# A nanobody against an ADF-H domain-containing protein

The surface this nanobody covers on its target, an ADF-H domain-containing protein from Agaricomycetes, has three parts: an arginine-rich helix and loop with an exposed phenylalanine, a stretch of strand and loop with backbone groups open to hydrogen bonding, and a loop bearing an aspartate.

Target sequence: MSRTVDIPQELKTALRKFRFARRDAGHAALVVKINKQKLIMEEVEQYDDISIEDLAEELPENSPRYVLLSYELIHSDGRKSFPLVLLNWAPTSSEMGLLTLHASALIDFQNTADVSKVIEVRDGAEGLTKESIDQKLLHG

Starting nanobody: QLQLVESGGGLVQAGGSLRLSCTASGSIGFAGWFRQGPGKEREFVAVITTNGGSTYYVDSVKGRFTISRDNAKNTLYLQMNSLKSEDTAVYYCAADDLENQDTGYWGKGTRVTVSS

Numbering runs sequentially along each chain and follows no antibody scheme. All structures and binding effects here are computed rather than measured, and may be mistaken.

At the start, binder Phe30, Phe34, Ala94 and Trp106 gather around target Phe20, while binder Asp96 and Asp102 form salt bridges with target Arg19 and Arg22, respectively. Each design is made from the best one so far, called the parent, and compared with it.

## The binder's long loop beside target Arg22 and Ser81

Q: Binder Gly104 only grazes target Phe20, Ala21 and Arg22. Is the G104Q design predicted to be a poorer binder than the parent?

A: Yes, a far poorer one in the model. It finds no reliable placement on the target, so its contacts cannot be read. Glycine may be needed here because it takes little room or lets the backbone turn sharply.

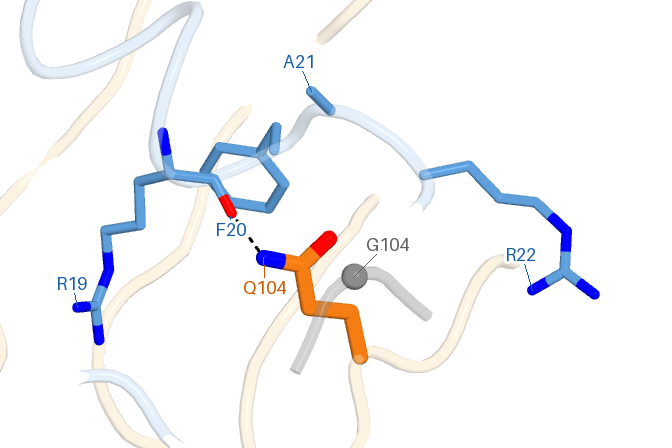
G104Q beside target Arg19, Phe20, Ala21 and Arg22, with the old residue in gray, the new side chain in orange and the target's residues in blue. Each close-up shows one of several predicted models, with close polar atoms joined by dashes; the description keeps to bonds found in a majority of the models.

Q: Besides pairing with target Arg22, binder Asp102 rests against Ser81 and hydrogen-bonds to the backbone of Phe82. What does D102N do to affinity for the target?

A: It reduces the predicted affinity, and the binding geometry becomes uncertain. Asparagine keeps roughly the shape of aspartate without its charge, which suggests that the salt bridge matters in this parent.

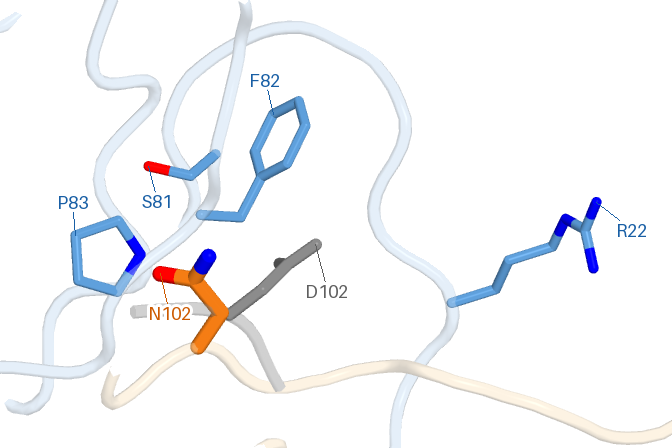
D102N with target Arg22, Ser81, Phe82 and Pro83.

Q: D102I puts a branched hydrocarbon in place of that same partner of target Arg22. Where does this design land relative to the parent?

A: Below it in predicted binding, with no settled pose. Isoleucine's side chain can form neither the salt bridge nor the hydrogen bond, a likely source of the loss.

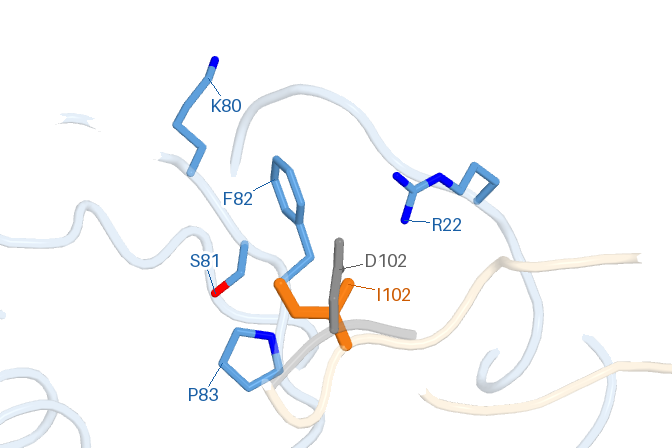
D102I laid onto the parent's pose, near target Arg22, Ser81 and Phe82.

Q: Next door, binder Gln101 uses its backbone to hydrogen-bond to target Ser81. In the computational model, does Q101H tighten or loosen the complex?

A: It loosens the modelled complex and leaves its arrangement in doubt. Histidine could offer the same backbone bond, so the old contact does not explain the result.

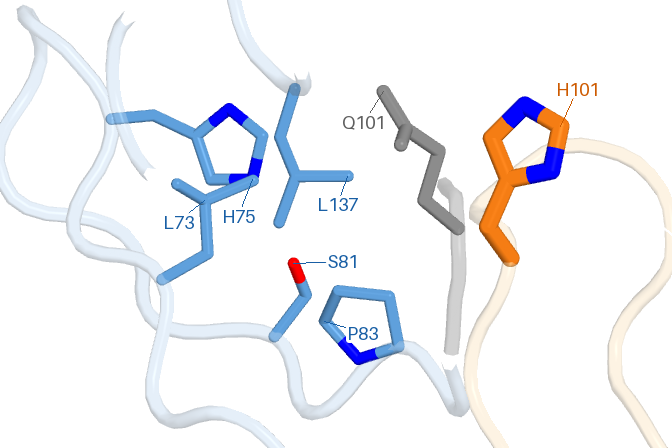
Q101H among target Leu73, His75, Ser81, Pro83 and Leu137.

Q: Binder Thr103 hydrogen-bonds to the backbone of target Phe82 and, through its own backbone, to Arg22, while binder Gly104 skims target residues 20 to 22. Is T103E+G104L expected to enhance or reduce affinity?

A: It is expected to reduce it greatly, and no dependable complex emerges. Losing glycine could be enough, judging by G104Q, but this design cannot separate the two replacements.

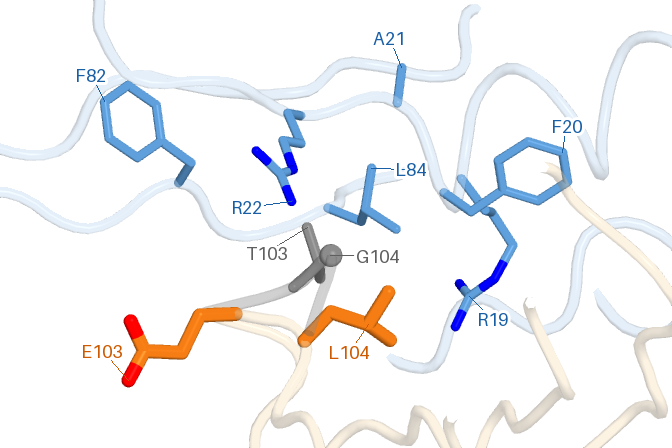
T103E+G104L with target Arg19 to Arg22, Phe82 and Leu84.

## The edge near target Asp114

Q: Binder Ile48 makes only glancing contact with target Asp114. Is the I48N design predicted to be a poorer binder than the parent?

A: No, it is predicted to be about equivalent, and the parent stays. Asn48 holds no lasting contact with the target, so this side chain probably contributes little to the interface.

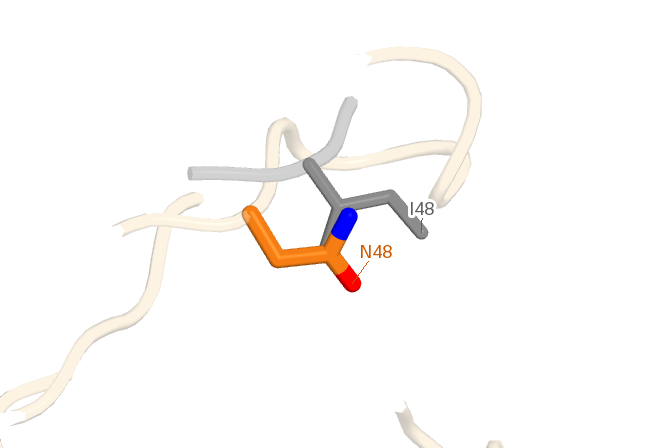
I48N, with no target residue near enough to be drawn.

## Along the long loop, from binder Asn100 to Tyr105

Q: Binder Asn100 lies at the fringe of target His75, Arg79 and Ser81. A basic question: what does N100D do to affinity?

A: It sharply reduces predicted affinity, and the model cannot place the binder with confidence. An acid near an arginine might look attractive, but proximity does not guarantee a salt bridge. These light contacts leave the large loss unexplained.

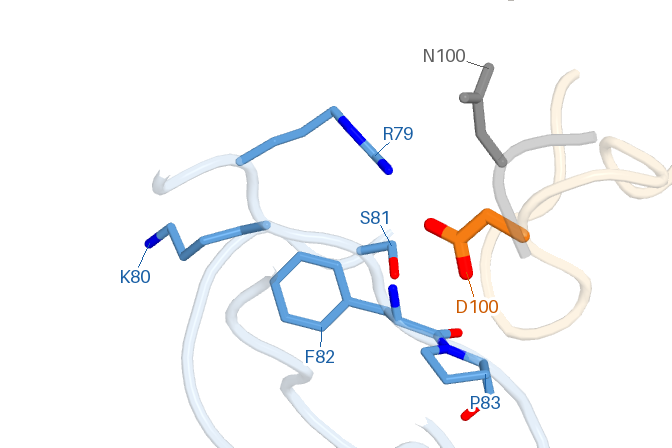
N100D superimposed on the parent's pose, alongside target Arg79 to Pro83.

Q: Binder Tyr105 lies against target Arg22 and hydrogen-bonds to it. Where does the Y105D design land relative to the parent?

A: Far below it in the prediction, without a trustworthy pose. A tyrosine ring gives arginine a broad surface to lie on, and the short aspartate probably cannot supply that surface or reach, despite its complementary charge.

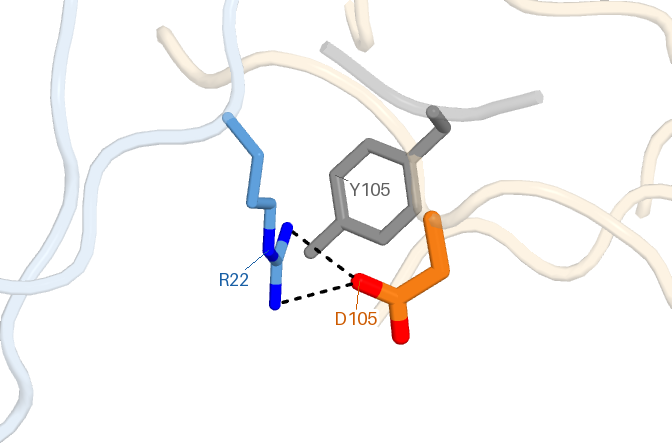
Y105D next to target Arg22.

Q: G104F places an aromatic ring where the binder's glycine brushes target Phe20, Ala21 and Arg22. Does it tighten or loosen the modelled complex?

A: It loosens the modelled complex severely, and no clear binding mode remains. Glutamine, leucine and phenylalanine here all accompany large losses, which points toward limited room or a backbone shape suited to glycine.

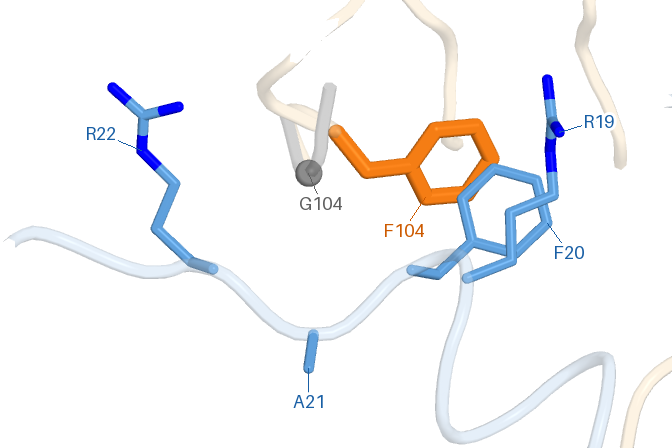
G104F laid onto the parent's pose, beside target Arg19 to Arg22.

Q: Return to binder Asp102 and its contacts with target Arg22, Ser81 and Phe82. Is D102L expected to be affinity-enhancing or affinity-reducing?

A: It is expected to be strongly reducing, with the pose again unresolved. Leucine presumably suffers from the same missing polar bonds as isoleucine, though the contacts do not say why it costs more. The starting nanobody is still the parent.

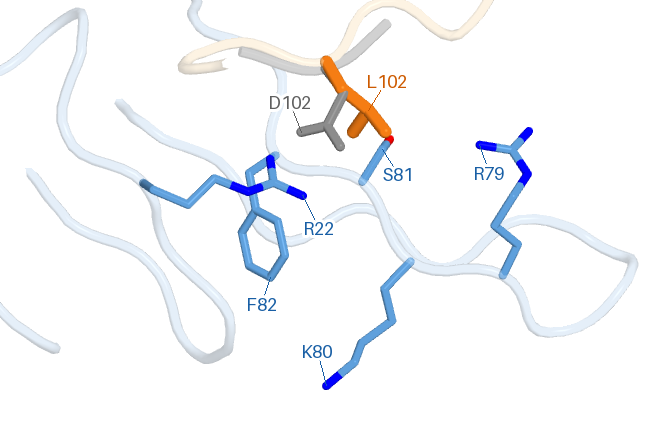
D102L placed on the parent's pose, with target Arg22 and Arg79 to Phe82.

## Facing target Asn111 and Asp114

Q: Binder Thr49 just reaches target Asp114. Is the T49H design predicted to be a poorer binder than the parent?

A: No, it is predicted to be a better binder, and it becomes the parent. His49 itself only brushes target Asn111. Elsewhere, binder Phe30 leaves target Phe20 and gains Val115 and Ser116, and binder Val47 settles against target Asp114. The benefit may come from this adjusted fit among the neighbours.

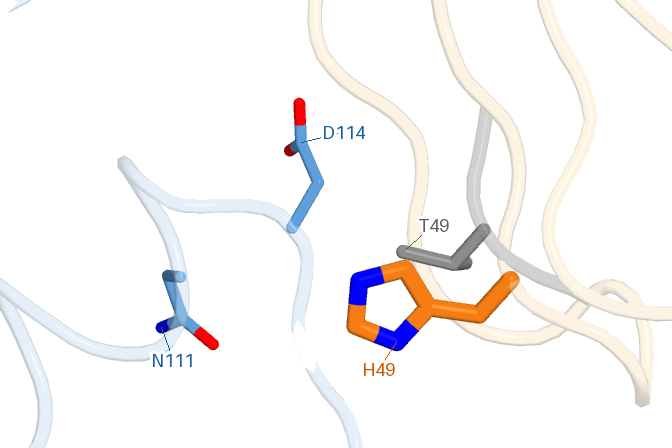
T49H with target Asn111 and Asp114.

## Between target Arg22 and Phe82

Q: In the new parent, binder Asp102 still engages target Arg22, Ser81 and Phe82. What does D102E, which keeps the charge, do to affinity?

A: It greatly reduces predicted affinity, and no convincing pose is found. Glutamate is one methylene longer, which may misplace the acid in the loop as this parent holds it.

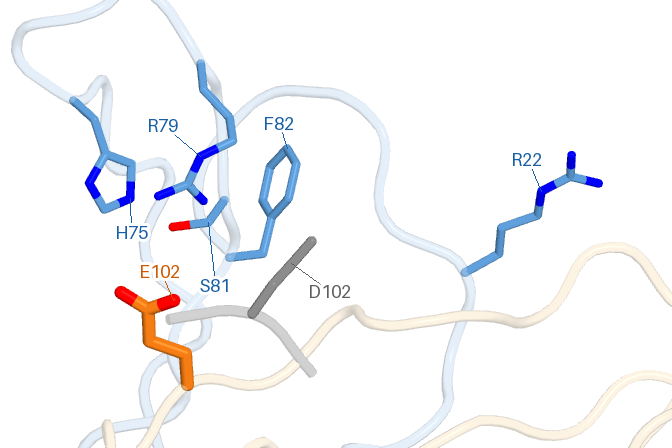
D102E near target Arg22, His75, Arg79, Ser81 and Phe82.

## Between target Arg19 and the Asp114 loop

Q: Binder Phe30 presses against target Arg19, Asp114, Val115 and Ser116. Where does the F30G design land relative to the parent?

A: Above it in predicted binding, so F30G is carried forward with T49H. Gly30 only skims target Arg19, Phe20 and Asp114. However, binder His49 now lies against target Asp114, the backbone of binder Thr50 hydrogen-bonds to that aspartate, and binder Thr103 meets target Leu84. Binder Val47 loses target Asp114, and binder Asn100 gives up contacts with target Arg79 and Ser81. Removing the ring plausibly lets the neighbouring loop sit closer: a side chain can touch a good deal of the target and still obstruct a better fit.

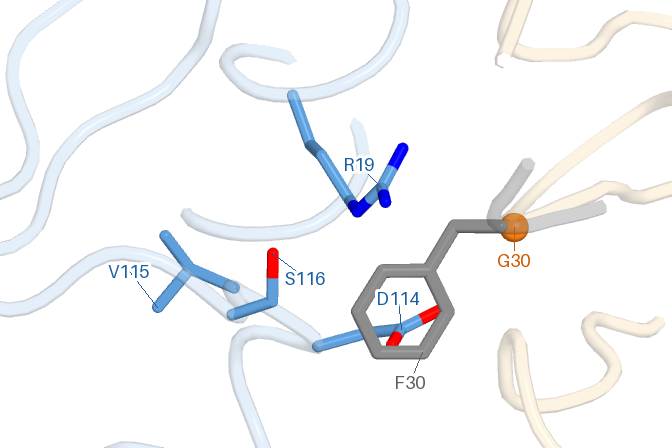
F30G with target Arg19, Asp114, Val115 and Ser116.

## The long loop along target Ser81 to Leu84 and Arg19

Q: Binder Asp97 has no persistent target contact, while Asp102 retains its salt bridge to target Arg22 and its contacts with Ser81 and Phe82. Is D97T+D102E expected to enhance or reduce affinity?

A: It is expected to enhance it, and both replacements enter the parent. The binder shifts on the target. Thr97 has no steady partner there either, and Glu102 gives up the salt bridge, hydrogen-bonding to target Ser81 and resting on Ser81 and Pro83. Binder Gln101 trades its bond to target Ser81 for a backbone pairing with Leu84 and a bond to the backbone of Asp114. Binder Val47 gains target Phe20, while binder Asn100 loses a backbone bond to target Arg79 and binder Thr103 leaves target Leu84.

D102E alone fares very badly in the earlier parent, so its effect seems to depend on context. Thr97, Gly30 or both may permit a loop arrangement that accommodates glutamate, and neither new replacement can take sole credit.

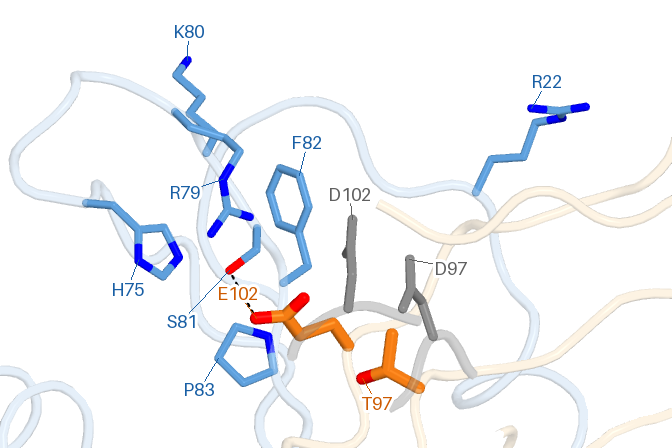
D97T+D102E with target Arg22, His75 and Arg79 to Pro83.

Q: Binder Thr103 now pairs backbone to backbone with target Phe82, and its hydroxyl also bonds to that residue's backbone. In the model, does T103I tighten or loosen the complex?

A: It tightens the modelled complex and is kept. Ile103 preserves the backbone pairing and nestles against target Arg23, Phe82 and Leu84, although binder Gln101 loses a hydrogen bond to target Ser116. Isoleucine branches as threonine does, and its larger nonpolar surface probably repays the lost hydroxyl.

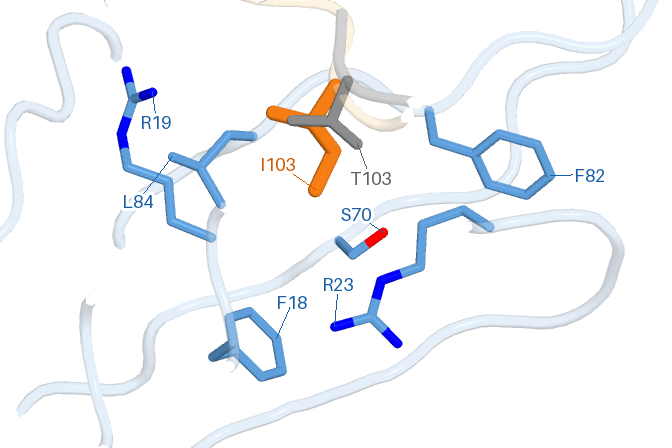
T103I among target Phe18, Arg19, Arg23, Ser70, Phe82 and Leu84.

Q: Binder Asp96 forms a salt bridge with target Arg19, and binder Tyr105 by now only grazes target Ser81. Is the D96T+Y105R design predicted to be a poorer binder than the parent?

A: Yes, a poorer one in the model, so neither replacement is kept. Thr96 touches and hydrogen-bonds to target Arg19, while Arg105 finds no stable partner. Binder Asn100 takes over the backbone pairing with target Leu84 from Gln101 and meets target Pro83. Binder Glu102 loses that proline and its hydrogen bond to target Ser81. Removing an acid and adding a base may both be unfavorable near so many arginines, but their effects cannot be separated.

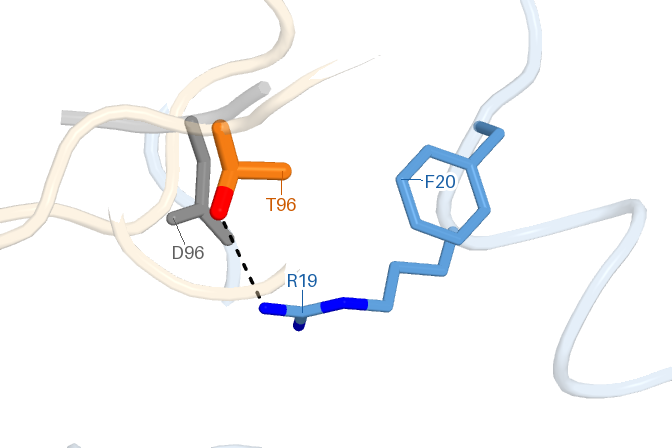
D96T beside target Arg19 and Phe20.

## The whole interface

The best design overall carries F30G+T49H+D97T+D102E+T103I. It is predicted to bind far better than the starting nanobody, and its interface is modelled with confidence.

Final nanobody: QLQLVESGGGLVQAGGSLRLSCTASGSIGGAGWFRQGPGKEREFVAVIHTNGGSTYYVDSVKGRFTISRDNAKNTLYLQMNSLKSEDTAVYYCAADTLENQEIGYWGKGTRVTVSS

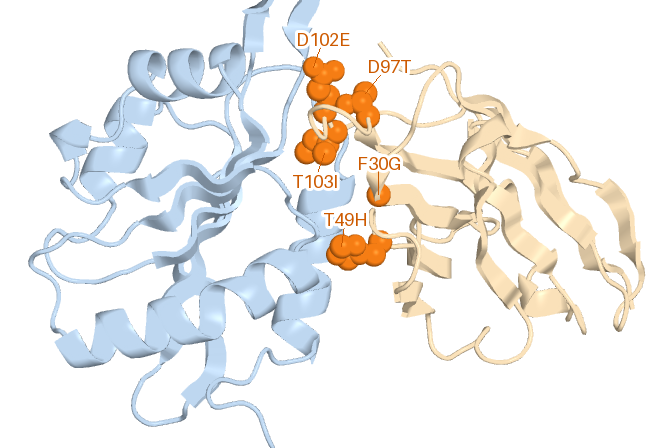
The final complex, with the target in pale blue, the binder in pale orange and the side chains that differ from the start as orange spheres.

The predictions favor a nonpolar cradle for target Phe20, built from binder Phe34, Val47, Ala94 and Trp106, with aromatic Phe44 and Tyr56 against target Arg16. Those positions are never varied, so their role is inferred from contacts. An acid at binder position 96, facing target Arg19, also appears worth keeping.

Along target Ser81 to Leu84, the favored binder pairs backbones through Gln101 and a branched hydrophobic residue at 103. Position 102 does best with an acid whose length suits the pose: aspartate when it meets target Arg22, glutamate alongside Gly30 and Thr97. Near target Asn111 and Asp114, the predictions favor glycine at binder position 30 and histidine at 49, with Thr50 supplying hydrogen bonds.

They disfavor bulk in place of binder Gly104, uncharged replacements at 102, histidine at 101 and aspartate at 100 or 105, at least in the starting design. Even on this arginine-rich surface, negative charge seems to help only where the geometry suits it.